The target is a secretion system C-terminal sorting domain-containing protein from Spirosoma telluris: MTLGTGQQQQWSIVERTCTVGARVGAVEAGMAFKLWPNPARDHVLIDLSPAIGQPMGLQLNDLMGRALEQTQLEAAPAEPYRINTSQLPDGLYLIKLTPAGQAPTTLRLMIQH

The starting binder is this nanobody, numbered sequentially along its chain: QVQLVESGGGLVQAGGSLRLSCAASGFTISSADMAWYRQAPGKEREWVAAILAEDGLIRYADSVKGRFTISRDNAKNTVYLQMNSLKPEDTAVYYCNVWFLSDSLGRYNYWGQGTQVTVSA

Computed backbone of the complex, before any changes:
């Protein structure tokens, strides 16, 4: 991968490959959580199975830093976790996933109705 | 240090055009998701347009489709918003935003200072 002028390109590139590919073979990019659909309209589903059984935090923020949902799960479920997005304005959002004792993973969500 | 500097705002008559620029430093715009937001007095900041790093996918808010065009010049590390057929309802401070996806502890969510656009009847 060719680096541009910035010092941040490596971590951006790794994250994009992890969000497209299967979890097997992921580089040291943290846990390979996925979400769909993206863009979302009335809901988004989040695959928390990389952390299955672990306590974890889940937080949805807008780009202004406002927390729109914040949940602490005693154990990440095997089935996808659902968030209702039907009342959220169009735009970019952050989903922050923090398995207990681990660094957070942040996913980008686009909402467009 | 990531910085975004917007320019190109001003006063324009309805039906007119403006081009906003967002000069970026501290990162390469082709590797980041970037967006324009706007905020009218007394209202929440609302999304206007986005250009995504991966495949250059472009999205617009319904209120601006067909009138606004987002683009980027990677050589100048600058994102543009061409605004045509302006309406008084487009009056707002326009903000440039960058958002990084990261596998490390940090993601960067940075805003510029904003540039005022005023559209007179």
């Amino acid at each position: 991968m060719t680096l541009g002028t910035g010092q941040q390109q490596q971590w951006s590139i790794v994250e994009r490959t992890c969000t497209v590919g299967a979890r097997v073979g992921a580089v040291e990019a943290g846990m390979a959580f996925k979400l769909w659909p993206n863009p979302a309209r009335d809901h988004v589903l989040i695959d928390l199975s990389p952390a299955i059984g672990q306590p974890m935090g889940l937080q949805l923020n807008d780009l202004m830093g406002r927390a729109l949902e914040q949940t602490q799960l005693e154990a990440a479920p095997a089935e996808p976790y659902r968030i209702n997005t039907s009342q959220l304005p169009d735009g970019l959002y952050l989903i922050k996933l923090t398995p207990a004792g681990q660094a957070p993973t942040t996913l980008r969500l686009m909402i467009q109705h | 240090q990531v910085q975004l500097v917007e320019s190109g705002g001003g006063l324009v008559q309805a039906g007119g055009s403006l081009r906003l620029s967002c000069a970026a430093s501290g990162f390469t715009i082709s590797s980041a998701d970037m967006a324009w937001y706007r905020q009218a007095p007394g209202k929440e900041r609302e999304w206007v347009a986005a250009i995504l790093a991966e495949d250059g996918l472009i999205r617009y808010a319904d209120s601006v489709k067909g009138r606004f065009t987002i683009s980027r010049d990677n050589a100048k590390n600058t994102v543009y918003l061409q605004m045509n057929s302006l309406k008084p309802e487009d009056t707002a401070v326009y903000y440039c935003n960058v958002w990084f996806l990261s596998d490390s502890l940090g993601r960067y969510n940075y805003w510029g200072q904003g540039t005022q656009v005023t559209v007179s009847a």

Every structure here is a model, and every binding outcome is predicted from those models rather than measured.

We begin with D33→N in the binder's CDR1, where the aspartate forms a salt bridge with target R108. Binding is evaluated for this mutation, which is predicted to hurt it. The mutant cannot be placed reliably on the target. Asparagine keeps the size but drops the charge, so the charge probably matters. The starting design remains our template, the best so far, on which each mutant is built.

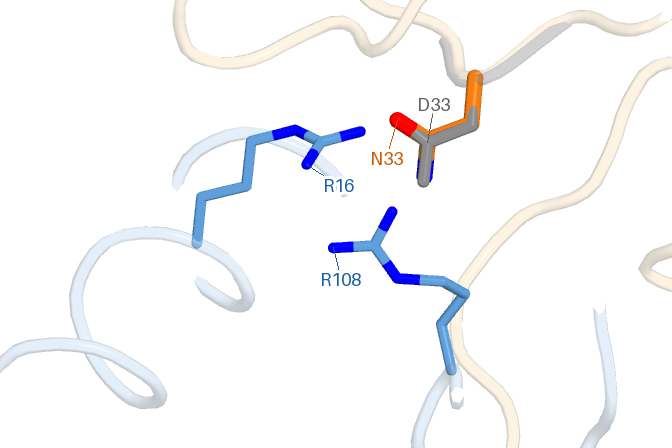
D33→N near target R16 and R108, with the old side chain gray, the new one orange and target residues blue. Throughout, dashed lines are the polar contacts of just the one model drawn; the text follows the consensus of the predictions, so the two can differ.

Next we pair L52→Y in CDR2 with D103→F in CDR3. The leucine rests against target R108, while the aspartate has no lasting contact. With these mutations, the predicted association seems to deteriorate. No dependable pose emerges. Tyrosine might crowd R108, but we cannot separate the two changes, and the template stays.

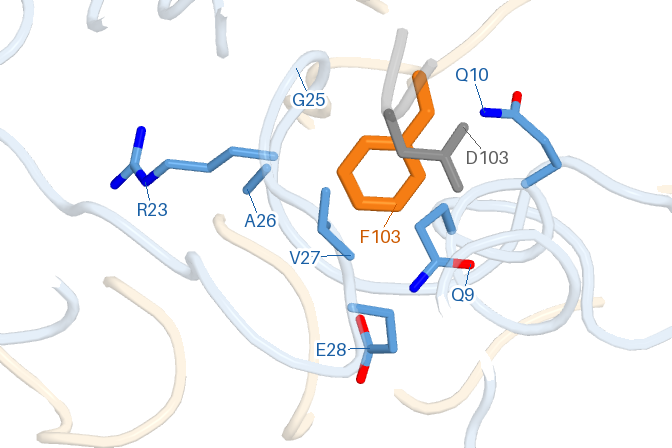
D103→F, with target Q9, Q10, R23 and E28.

Now take N109→V in CDR3. The asparagine lies against target L63 and hydrogen-bonds to its backbone. The modelled interface after this mutation is plausibly more stable. Valine gives up the hydrogen bond but keeps the contact, and the binder shifts, bringing its D62 near the like-charged target D90. A nonpolar neighbor apparently suits L63 well enough to outweigh both costs. This becomes the template.

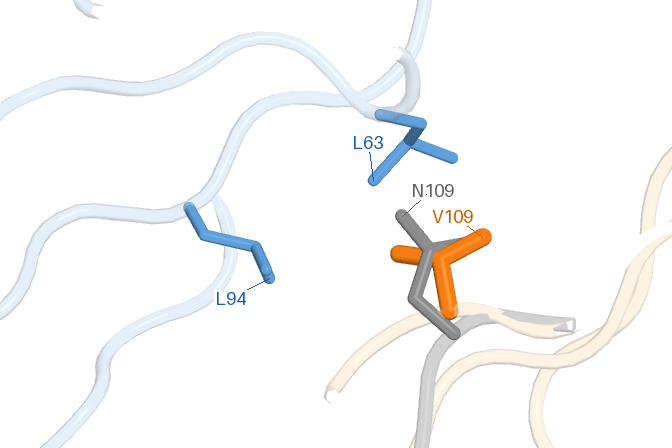
N109→V, with target L63 and L94.

The next mutant combines A53→S and D55→E in CDR2 with D103→S and R107→Y in CDR3. None of the old residues has a consistent contact. Basically, the set pushes predicted binding upward. Binder E55 forms a salt bridge with target R108, and binder Y107 hydrogen-bonds to target N61 while lying against N61, L94 and T106. Binder S53 stays free, and S103 grazes target A103 and P104. As the pose moves, the backbones of binder L105 and G106 bond to target K96 and T106, respectively. Added charge pairing and ring packing could both help, though no single mutation can claim the gain. We carry all four forward.

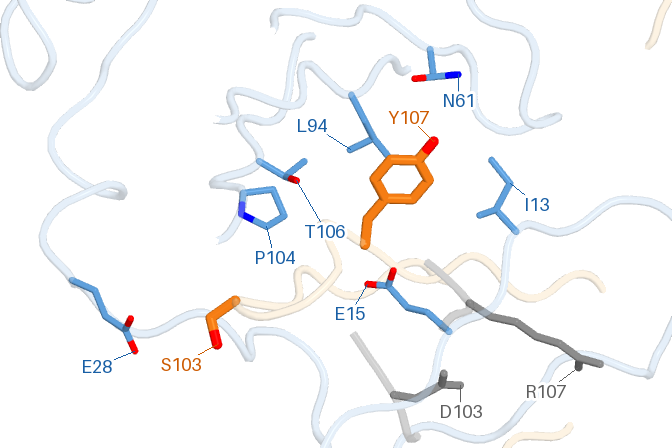
R107→Y and D103→S, with target N61, L94, P104 and T106.

Then come D33→W, L101→F, L105→R and G106→R. Binder D33 pairs with target R108, binder L101 touches target T106, and the other two make the backbone bonds we just saw. Binding is evaluated for the group, which is predicted to hurt it badly. The model finds no trustworthy placement. Losing the acid is a likely contributor, although three enlarged CDR3 side chains may also interfere. We keep the template.

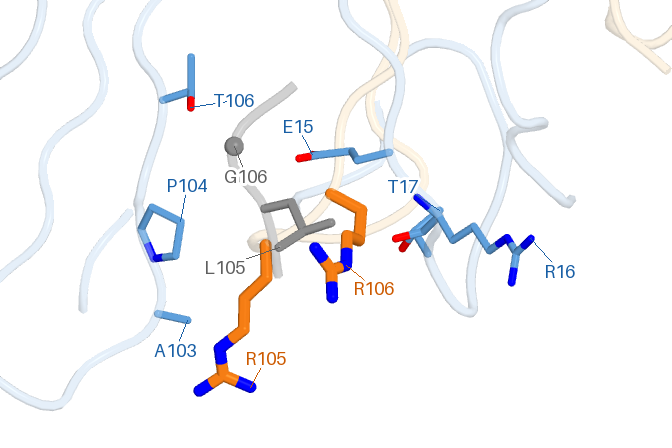
L105→R and G106→R, with target E15, R16, P104 and T106.

Consider W99→G with F100→S in CDR3. The tryptophan covers target L63, L92, L94 and R108, whereas the phenylalanine has no regular partner. With both mutations, the predicted association seems to hold. Neither new residue engages the target, and the shifted binder also loses its backbone bonds at 105 and 106 and the contact between its R59 and target M110. The contacts do not explain why so much loss is tolerated. The template is unchanged.

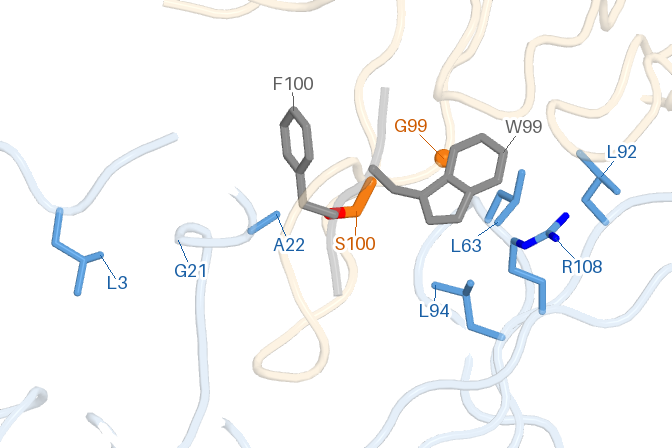
W99→G and F100→S, with target L63, L92, L94 and R108.

Here we have G26→F in CDR1 with F100→L, S103→D and Y108→V in CDR3. The first two positions have no stable contact, the serine brushes target A103 and P104, and the tyrosine leans on target T17. The modelled interface afterward is plausibly less stable. Binder F26, L100 and D103 find no partners, and V108 only skims target W11. The pose moves, and the hydrogen bonds from binder 105, 106 and 107 disappear. A less well seated CDR3 may be the cause, and we carry none of these forward.

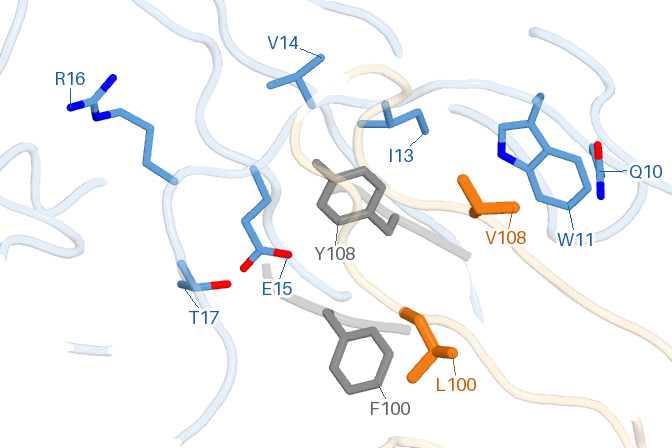
Y108→V and F100→L, with target W11, R16 and T17.

Another mutant brings together D33→Y, S53→F, S104→Y and G106→D. Binder D33 holds target R108, and binder S53 is free. The serine at 104 lightly meets target R16 and P104, and the glycine bonds through its backbone to target T106. Basically, this combination pushes predicted binding sharply downward. No credible pose is available to inspect. Removing the acid at 33 is again a suspect, though not the only one, and the template stands.

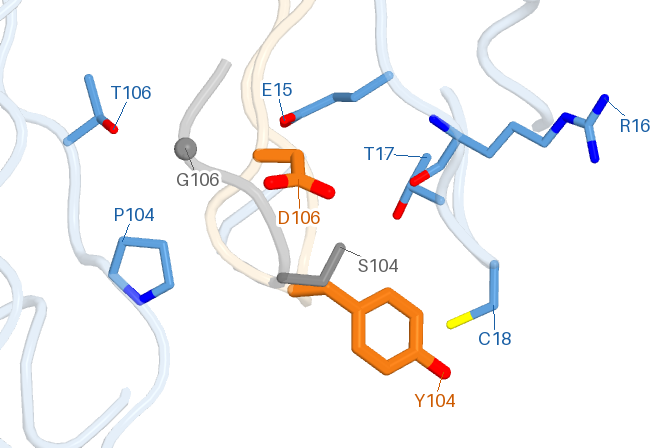
G106→D and S104→Y, with target R16, P104 and T106.

Now D33→Y comes with L101→R, replacing the binder's salt bridge to target R108 and its leucine against target T106. Binding is evaluated for the pair, which is expected to hurt it severely. The binder's position is again uncertain. Removing a negative charge and adding a positive one probably makes a poor match for R108. We stay with the template.

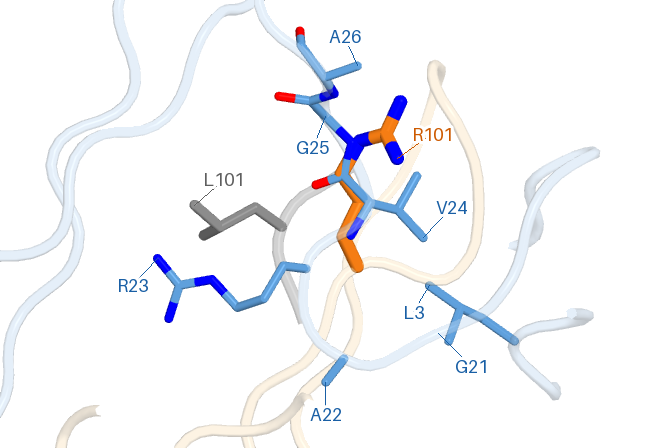
L101→R, with target L3, R23 and V24.

We turn to R59→W in CDR2 and S104→T in CDR3. The arginine lies along target M110, and the serine grazes target R16 and P104. With these mutations, the predicted association seems to deteriorate greatly. Yet binder W59 reaches both target P39 and M110, binder T104 still brushes target P104, and binder R45 meets target M64 in the shifted pose. These contacts do not account for the drop, so more packing is no guarantee. We discard both mutations.

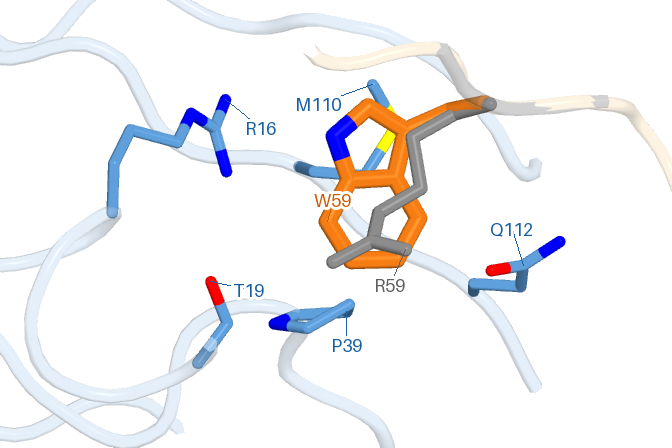
R59→W, with target P39, M110 and Q112.

Next are F100→L and V109→L. The phenylalanine has no settled contact, and the valine sits against target L63. The modelled interface after this pair is plausibly far less stable. Binder L100 stays free and L109 still meets target L63, but the pose changes. Binder W99 leaves target R108, and the backbone bonds at 105 and 106 go. A longer side chain at 109 may displace the loop, although the change at 100 could contribute. The template stays.

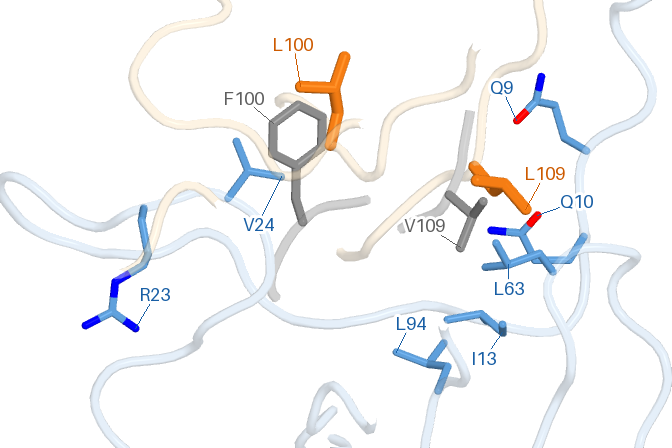
V109→L and F100→L, with target L63 and L94.

A32→P alters a CDR1 alanine that has no persistent contact. Basically, it pushes predicted binding nowhere. Proline makes no contact either. In the adjusted pose, binder Y108 gains target W11, while binder L105 and Y107 lose their hydrogen bonds to target K96 and N61. Those bonds may be dispensable, or the new packing may offset them. We keep the alanine.

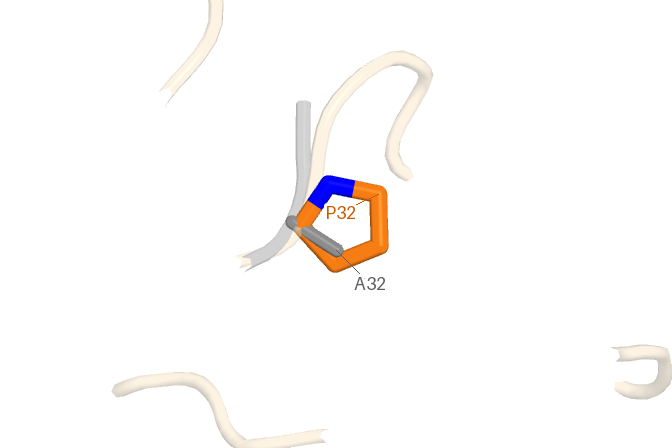
A32→P, with no target residue close enough to draw.

Now we combine R59→H, F100→Y, L105→R and V109→F. Binder R59 touches target M110, and binder F100 is free. The leucine's backbone bonds to target K96, and the valine meets target L63. Binding is evaluated for these four, which are predicted to hurt it greatly. Binder H59 contacts target P39 and M110, binder Y100 skims target W11, and binder R105 has no partner. Binder F109 spans target L63 and L94, while binder W99 loses target L63. The shift also brings binder R45 onto target M64 and breaks the hydrogen bonds from binder 106 and 107. Crowding at 109 is again possible but unproven, and the template remains.

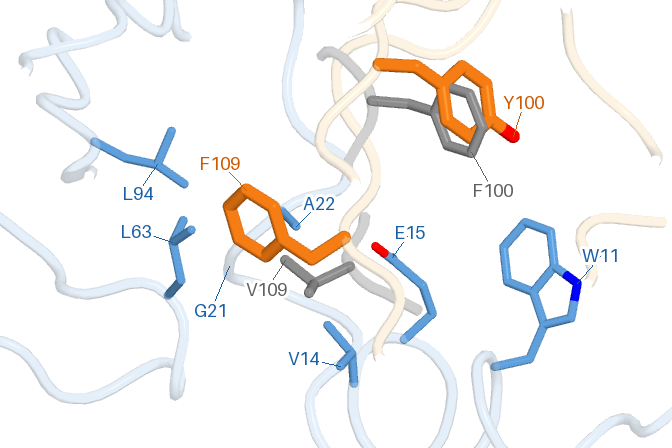
V109→F and F100→Y, with target W11, L63 and L94.

Take S31→N in CDR1 with Y107→R in CDR3. The serine has no regular contact, while the tyrosine hydrogen-bonds to target N61 and also touches target L94 and T106. With this pair, the predicted association seems to hold. Neither new residue engages the target. The binder shifts, its L101 gains target R108, and its backbone bonds at 105 and 106 vanish. The tyrosine therefore looks nonessential, despite its contacts. We retain the template.

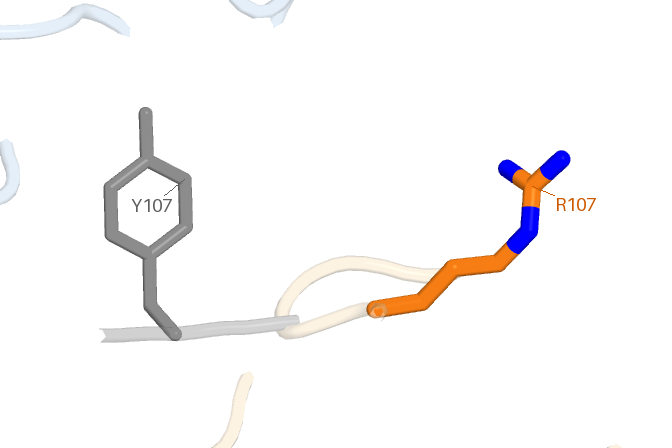
Y107→R, with no target residue close enough to draw.

Here is D33→W alone, replacing the aspartate that lies against target R108 and pairs with its charge. The modelled interface is plausibly much less stable. No convincing pose is found. This mutation is thus enough for a large loss without its three earlier companions. As with asparagine and tyrosine, the missing charge is the likely problem, perhaps compounded by bulk. D33 stays.

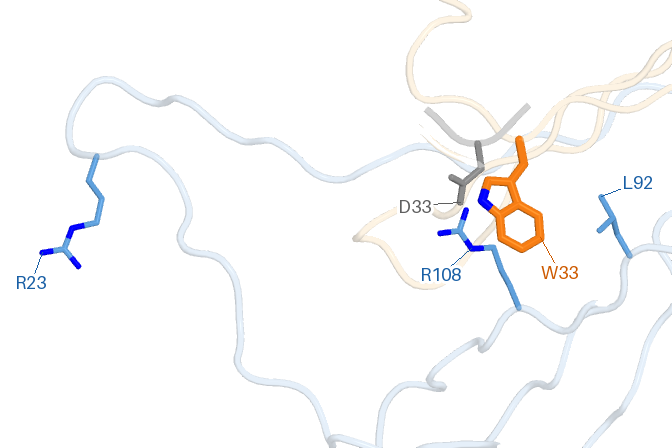
D33→W, with target R23, L92 and R108.

Now consider E54→D in CDR2 with L105→G in CDR3. The glutamate forms a salt bridge with target R108, and the leucine's backbone bonds to target K96. Basically, the pair pushes predicted binding strongly upward. Binder D54 keeps the bridge, and binder G105 bonds through its backbone to target T106, which binder G106 releases. In the new pose, binder R45 gains target M64 and binder L52 gains target L92, while binder R59 leaves target M110 and binder W99 leaves target L63. A shorter acid and a more flexible loop may let the binder settle better, but we cannot apportion the credit. Both mutations are kept.

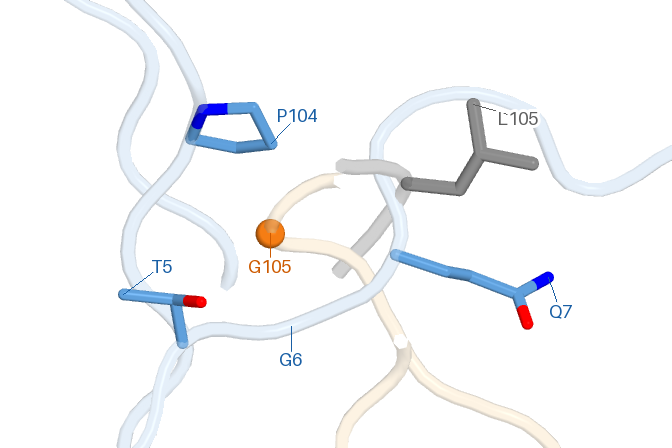
L105→G, with target T5, G6, Q7 and P104.

That mutant is the best overall, with a confidently modelled interface and much better predicted binding than the start. It carries A53→S, E54→D, D55→E, D103→S, L105→G, R107→Y and N109→V.

Its sequence is: QVQLVESGGGLVQAGGSLRLSCAASGFTISSADMAWYRQAPGKEREWVAAILSDEGLIRYADSVKGRFTISRDNAKNTVYLQMNSLKPEDTAVYYCNVWFLSSSGGYYVYWGQGTQVTVSA

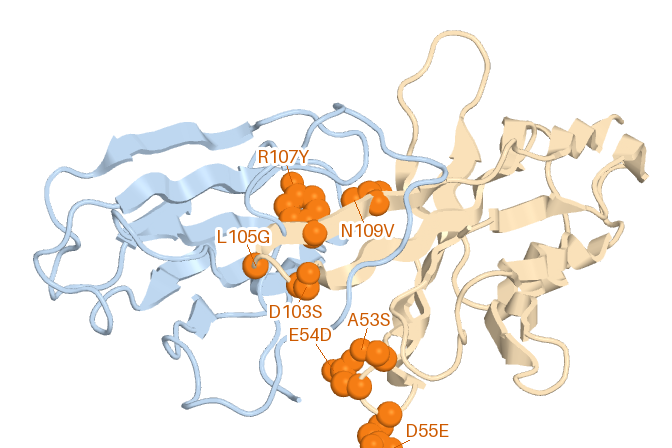
The whole final complex, with the target pale blue, the binder pale orange and side chains that differ from the start as orange spheres.

So what does this target want? The predictions favor acids facing target R108, above all binder D33, joined by D54. They favor nonpolar cover for the target's L63, M64, L92 and L94, with a compact valine at binder 109 alongside Y37, R45, L52 and W111. Binder W99 and Y107 add aromatic packing, though each can be replaced in a paired mutant with little predicted change. Glycine at binder 105, bonding to target T106, is favored in combination with D54.

The framework supplies further contacts that we never test by mutation. Binder E44 pairs with target R66, binder W47 covers target D90, G91, M110 and Q112, and the backbone of binder Y60 bonds to target Q112.

The predictions argue most clearly against removing the charge at binder 33. More tentatively, since these changes only come in combinations, they disfavor rings at binder 52 and 59, side chains larger than valine at 109, and arginine at 101 or 105.